# Mutating a minibinder against UPF0201 protein CXX67_07750

The target is UPF0201 protein CXX67_07750 from Nitrososphaerota, or possibly one domain of it. Its binding site spans helices and loops, mixing hydrophobic and charged side chains.

Target sequence: MRSLDVNCKVSAFCTINASEDMEKVRTAVSNILTDMDEKITGDSLVVNSSNYESLTKIYETMRSRRTKSAYRRHLMRNMAKDSTWFYLNKQAAFANVIALCDEADESPLGPIKVVLHSKNIEDVIDWLVSDAE

Starting 73-residue minibinder: SRKAVIDLIWNLLLFAALKGARMTEGELEEFKRGIRALIKLPLTPEDKATLRKMIKLAEKQYRRGKAEEAAAQ

Here is the predicted structure of the unmutated complex.
Amino acid sequence: MRSLDVNCKVSAFCTINASEDMEKVRTAVSNILTDMDEKITGDSLVVNSSNYESLTKIYETMRSRRTKSAYRRHLMRNMAKDSTWFYLNKQAAFANVIALCDEADESPLGPIKVVLHSKNIEDVIDWLVSDAE
Amino acid sequence: SRKAVIDLIWNLLLFAALKGARMTEGELEEFKRGIRALIKLPLTPEDKATLRKMIKLAEKQYRRGKAEEAAAQ
Repeated sequence: MRSLDVNCKVSAFCTINASEDMEKVRTAVSNILTDMDEKITGDSLVVNSSNYESLTKIYETMRSRRTKSAYRRHLMRNMAKDSTWFYLNKQAAFANVIALCDEADESPLGPIKVVLHSKNIEDVIDWLVSDAE
Repeated sequence: SRKAVIDLIWNLLLFAALKGARMTEGELEEFKRGIRALIKLPLTPEDKATLRKMIKLAEKQYRRGKAEEAAAQ
């Protein structure tokens, strides 16, 4: 994974529904985002890191040309001044599969929402979906 | 048991997520049959609602795949 020269905070959010095992939801998130600080608030799981290296597995998934095109579209569409976001399928993440959701309802018990924060968010997006290895 | 139901719902969602638009017509019908059989059990209203959403999502994904296949011809 290439180094990122700007600060980036990584957060992720998902629900823990009554029809879900909390440990499986925690596993799903930890499979795709490493070394996160975890907090459970009510029926939600929230993870945070100020270290962009938490994105290692997602970065490596985005090296595929077809995958990269889809992620670039979502990251650009969802971009705000200092942030962007995308959805991942929660159950696929449990199986170590990083599967982009076009819409939240593509994960019937709710997706994992990954949010990236940076003063240089366009640089983060370019770093993530660049053609470089 | 409740854990068995939770595990079953999770595994069905996992199957649907990994198949997505690549589900064959036979796989879709088998999936729907399985879900409908589960809905007959004394499950919570939330579990039944989730199972019904899974049927609708699987049908939508299947139709999307067929539409993409036709467009590529």

The binder faces the site with its first and third helices. All structures and binding effects here are computed, and confirming them would take experiments.

## 1. Positions 13, 50 and 61

Were the binder to change leucine 13 to lysine, threonine 50 to leucine and glutamine 61 to leucine, the predicted result would be a large loss of binding. No reliable complex emerges. Leu13 normally rests against target Gln91, Pro108 and Leu109, so burying a charge may be costly, although the mutations are not separated.

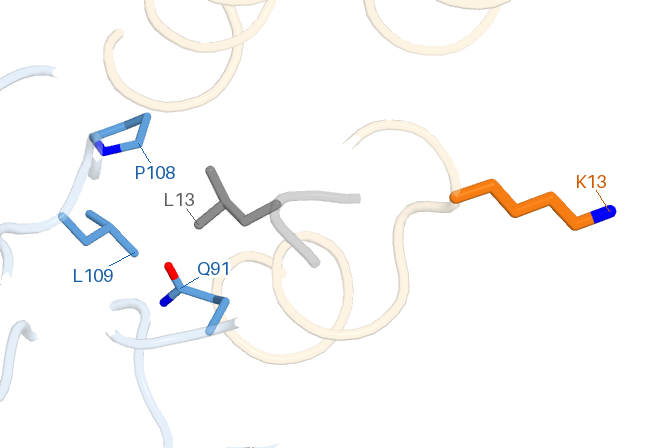
Leucine 13 (gray) to lysine (orange), overlaid on the earlier pose, with target Gln91, Pro108 and Leu109 (blue). Here and below, any dashes link polar atoms that lie close in one sampled model; only those that persist from model to model count as bonds in the text.

## 2. Position 6

Consider isoleucine 6 to leucine, which is predicted to worsen binding sharply. Ile6 lies against target Ser19, Glu20 and Asp21, whereas this candidate cannot be placed reliably. Leucine's different branching may fit poorly there.

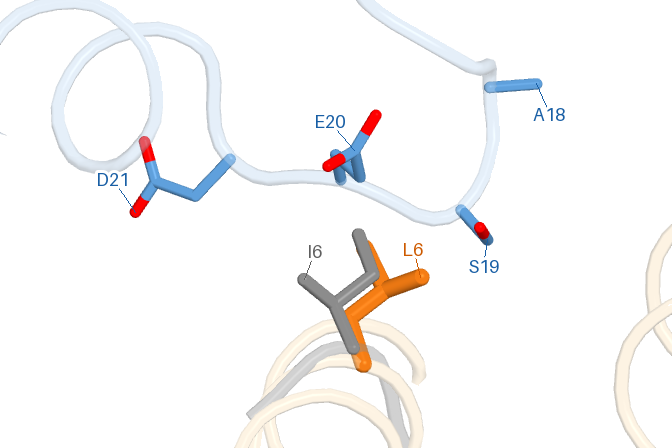
Isoleucine 6 to leucine, beside target Ala18 through Asp21.

## 3. Position 6

Predicted affinity class for isoleucine 6 to threonine: essentially unaltered. Threonine loses target Asp21 but keeps Ser19 and Glu20, and its hydrogen bond to the Ser19 backbone may compensate.

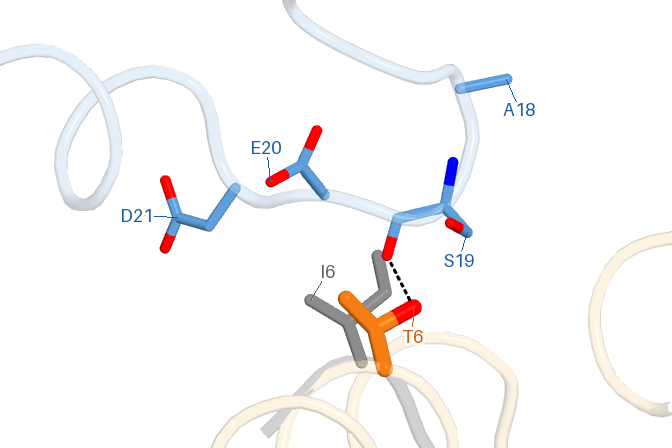
Isoleucine 6 to threonine, beside target Ala18 through Asp21.

## 4. Position 64

The sequence changing arginine 64 to alanine is modelled to bind about as tightly. A salt bridge to target Glu106 disappears, suggesting that this pairing is dispensable.

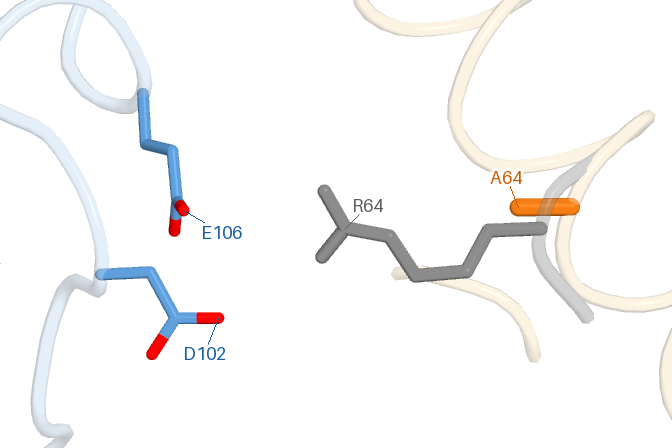
Arginine 64 to alanine, with target Asp102 and Glu106.

## 5. Position 9

Modelling suggests that, upon mutating isoleucine 9 to alanine, the binder loses much of its affinity. Ile9 only grazes target Ser19 and Leu109, yet shortening it leaves no dependable binding arrangement. Those contacts hardly explain the loss; isoleucine may also support the binder's fold.

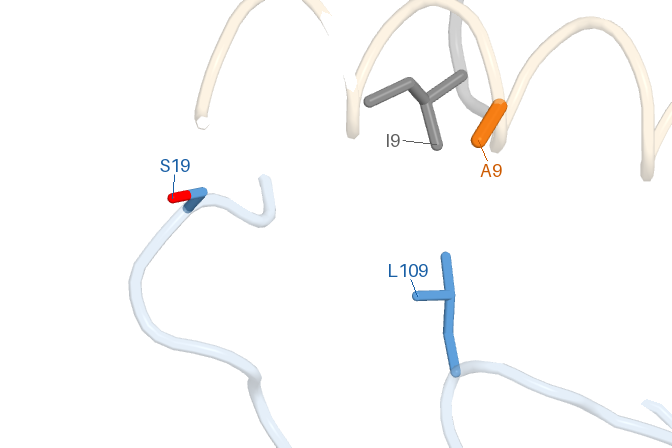
Isoleucine 9 to alanine, with target Ser19 and Leu109.

## 6. Position 50

Mutating threonine 50 to isoleucine is expected to leave affinity about intact. Both branched side chains meet target Leu109, so threonine's hydroxyl seems unnecessary.

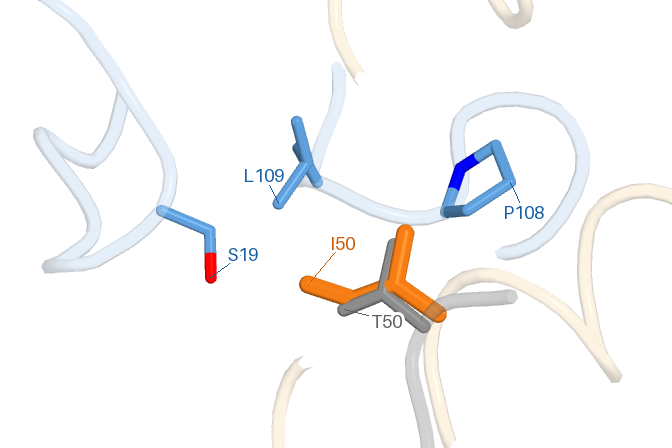
Threonine 50 to isoleucine, with target Ser19, Pro108 and Leu109.

## 7. Positions 13, 17 and 50

Were the binder to change leucine 13 to glutamine, alanine 17 to valine and threonine 50 to valine, predicted binding would fall steeply. The candidate has no trustworthy placement. Polar glutamine near target Pro108 and Leu109 could be responsible, as could crowding where binder Ala17 skims target Asn89 and Ala92.

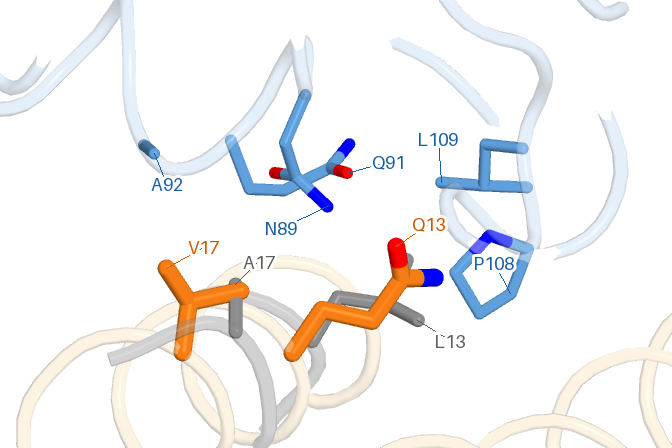
Leucine 13 to glutamine and alanine 17 to valine, with target Asn89, Gln91, Ala92, Pro108 and Leu109.

## 8. Positions 14 and 47

Consider leucine 14 to methionine with aspartate 47 to glutamate, which together worsen predicted binding. Residue 14 shifts from target Gln91 to Phe94 and Ala95, while residue 47 stays marginal to target Ser19. Binder Ile6 also loses target Asp21. The altered packing may be less favorable, but neither mutation is tested alone.

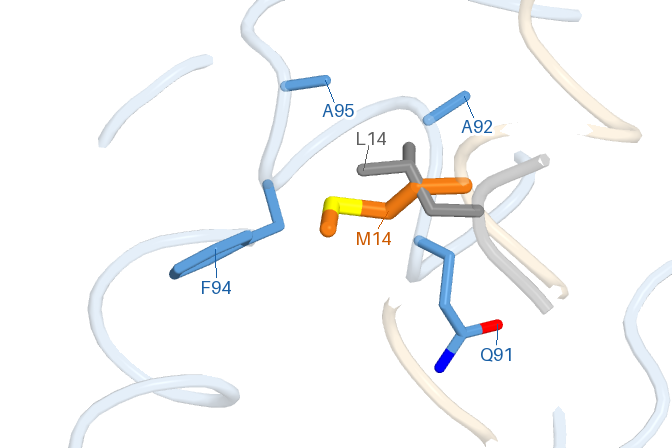
Leucine 14 to methionine, with target Gln91, Ala92, Phe94 and Ala95.

## 9. Position 61

Predicted affinity class for glutamine 61 to arginine: improved. Glutamine scarcely reaches target Glu106, whereas the longer, positive arginine forms a salt bridge with it, plausibly explaining the gain. This candidate replaces the start as the best design so far.

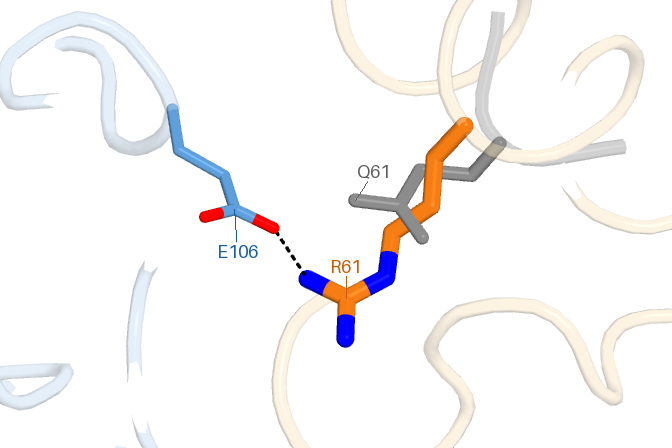
Glutamine 61 to arginine, with target Glu106.

## 10. Position 13

The sequence changing leucine 13 to alanine is computed to bind with roughly unchanged tightness. Alanine keeps target Gln91 but gives up Pro108 and Leu109, so bulk appears optional here. The best design so far retains Leu13.

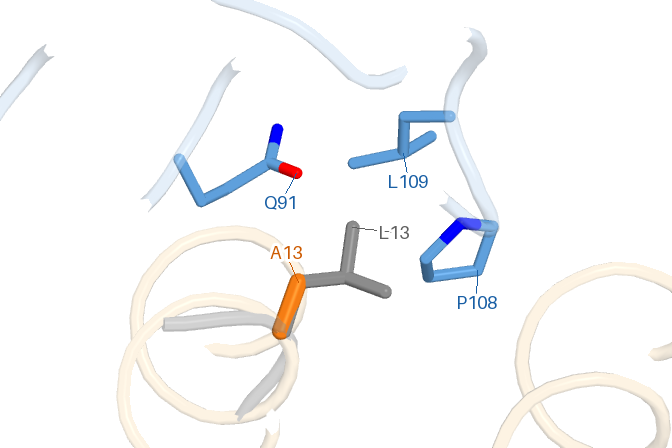
Leucine 13 to alanine, with target Gln91, Pro108 and Leu109.

## 11. Position 54

Modelling suggests that, upon mutating methionine 54 to isoleucine, the binder gains affinity. Methionine touches target Pro108, while isoleucine makes no lasting target contact. Elsewhere, binder Lys60 gains packing and a salt bridge with target Glu106, and contacts with target Ala18, Ser19 and Asp21 are lost. The benefit may be indirect, through repositioning of the third helix. Ile54 is carried forward.

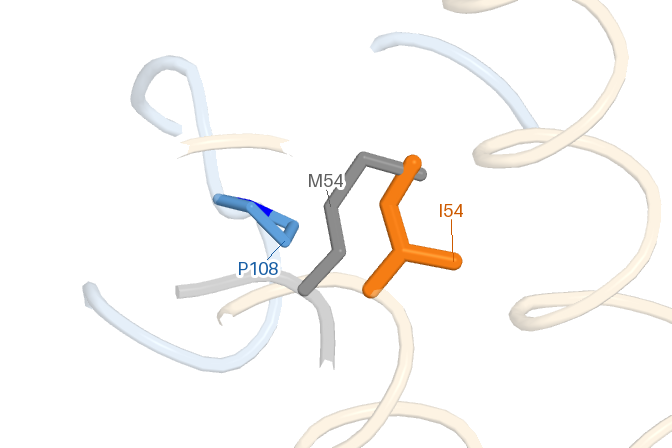
Methionine 54 to isoleucine, with target Pro108.

## 12. Positions 17 and 18

Mutating alanine 17 to methionine and leucine 18 to isoleucine is expected to lower affinity greatly. Residue 18 loses its hold on target Ala92 and Val97, and Met17 only brushes target Asn89 and Glu106. Binder Trp10 also loses target Val25, Lys90 and Gln91, suggesting that the pair unseats the first helix.

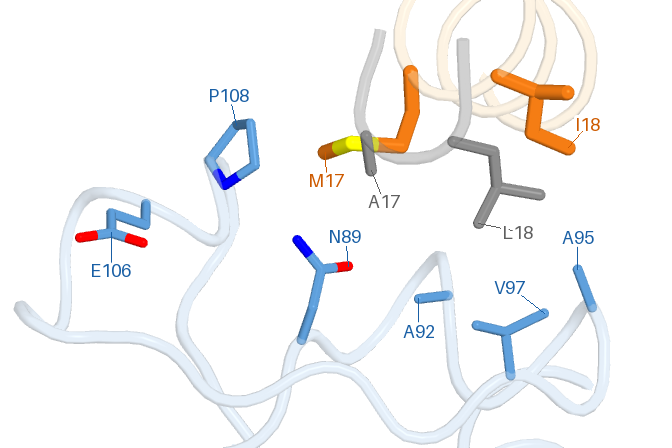
Alanine 17 to methionine and leucine 18 to isoleucine, with target Asn89, Ala92, Ala95 and Val97.

## 13. Position 6

Were the binder to change isoleucine 6 to glycine, the predicted result would be a loss of binding. Packing against target Ser19 and Glu20 dwindles to a faint touch on Ser19, and binder Trp10 loses target Lys90. That lost packing may matter in this sequence context.

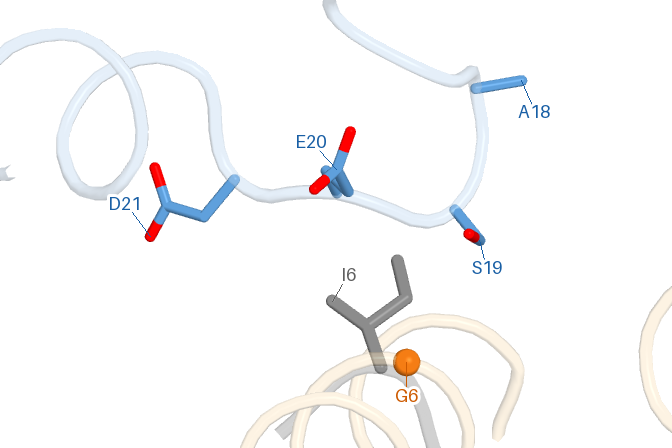
Isoleucine 6 to glycine, beside target Ala18 through Asp21.

## 14. Positions 6 and 13

Consider isoleucine 6 to glycine with leucine 13 to alanine, which together improve predicted binding. Gly6 again offers little contact, but Ala13 meets target Gln91 and Pro108. Binder Thr50 and Ile54 also reach Pro108, and binder Leu18 adds target Ala95.

Separately, glycine is harmful and alanine neutral, though the latter is tested before Ile54 is introduced. Shrinking both side chains may let the helices settle differently against the target. Both mutations are kept.

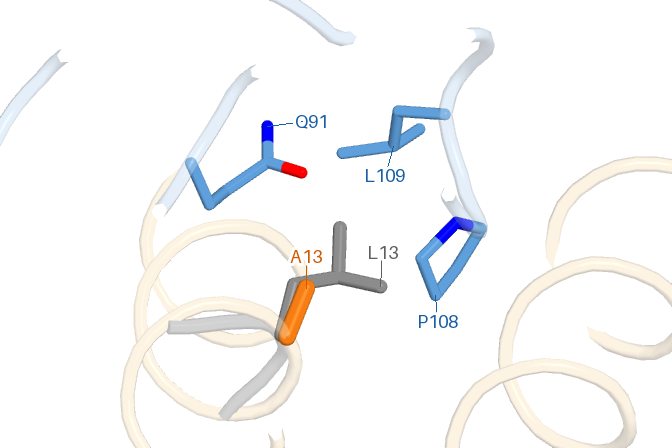
Leucine 13 to alanine, with target Gln91, Pro108 and Leu109.

## 15. Positions 7, 15 and 61

Predicted affinity class for aspartate 7 to glutamate, phenylalanine 15 to tyrosine and arginine 61 to glutamine: improved. Residue 7 loses its salt bridge to target Lys24. Residues 15 and 61 have no persistent target contact before or after, since Arg61's earlier bridge is already gone. Binder Lys60 gains packing against target Asp102, but the contacts do not clearly explain the improvement. All three mutations go forward.

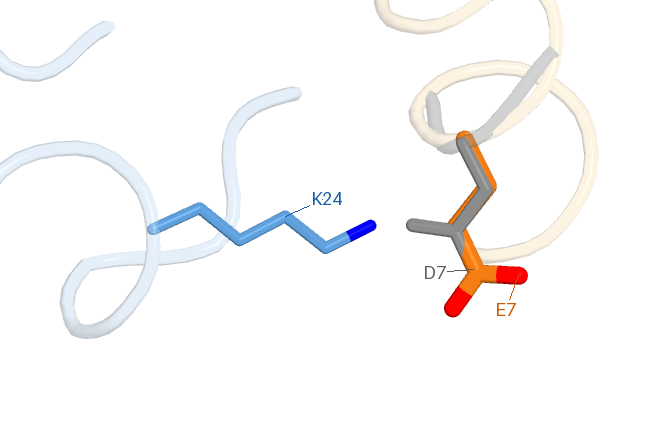
Aspartate 7 to glutamate, with target Lys24.

## 16. Position 68

The sequence changing glutamate 68 to glutamine is predicted to bind about as tightly. A salt bridge with target Arg66 fades to a glancing contact, suggesting that this pairing near the binder's end contributes little. Glu68 stays.

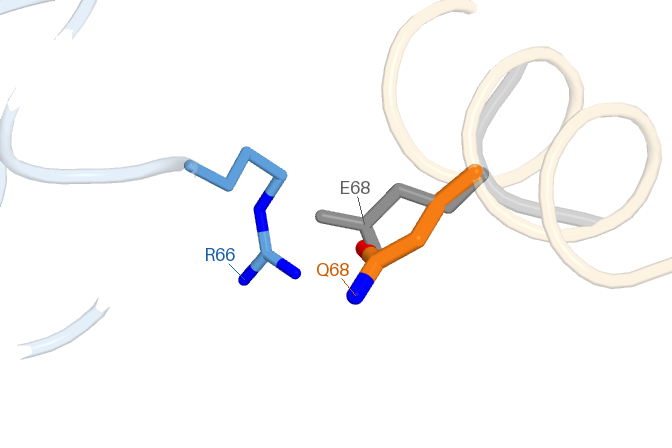
Glutamate 68 to glutamine, with target Arg66.

## 17. Position 18

Modelling suggests that, upon mutating leucine 18 to methionine, the binder roughly retains its affinity. Flexible, hydrophobic methionine preserves packing against target Ala92 and Val97 and adds Ala95 without evident benefit. Leu18 stays.

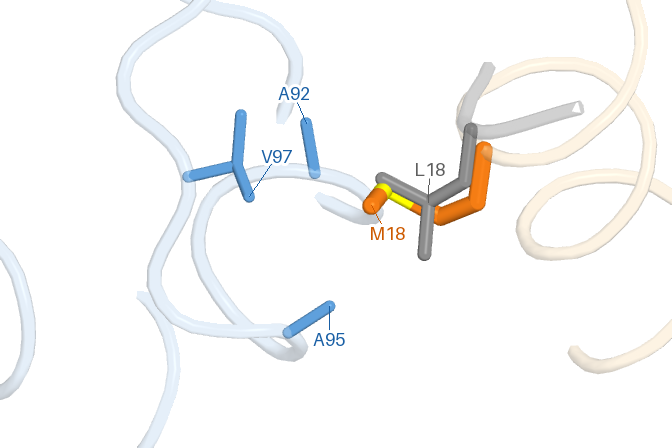
Leucine 18 to methionine, with target Ala92, Ala95 and Val97.

## The overall best and what the target wants

The overall best is candidate 15: SRKAVGELIWNLALYAALKGARMTEGELEEFKRGIRALIKLPLTPEDKATLRKIIKLAEKQYRRGKAEEAAAQ

It differs from the start by Gly6, Glu7, Ala13, Tyr15 and Ile54. Its predicted binding is far better, and its interface is modelled with confidence.

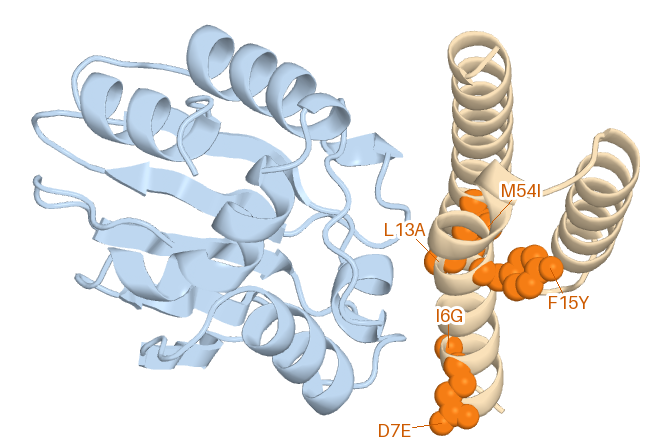
The final complex, with the target pale blue, the binder pale orange and side chains that differ from the start as orange spheres.

The predictions favor a hydrophobic face on the binder's first helix. Its large aromatic Trp10, never mutated here, spans target Glu20, Lys24, Val25, Lys90, Gln91 and Phe94. Binder Ile9 meets target Leu109, binder Leu14 meets target Gln91, and either leucine or methionine at position 18 covers target Ala92 and Val97. Small residues at positions 6 and 13 are favored as a pair.

On the third helix, binder Thr50, Ile54 and Leu57 supply nonpolar surface around target Pro108. Positive binder residues complement the nearby acidic patch: Lys53 pairs with target Asp105, and Lys60 and Arg64 with target Asp102 and Glu106. Individual salt bridges, however, often appear expendable.

The predictions disfavor alanine at binder position 9, leucine at 6, and glycine at 6 while Leu13 remains. Lysine or glutamine at 13, methionine at 14, larger residues at 17 and isoleucine at 18 also warrant caution, though each appears only alongside other mutations.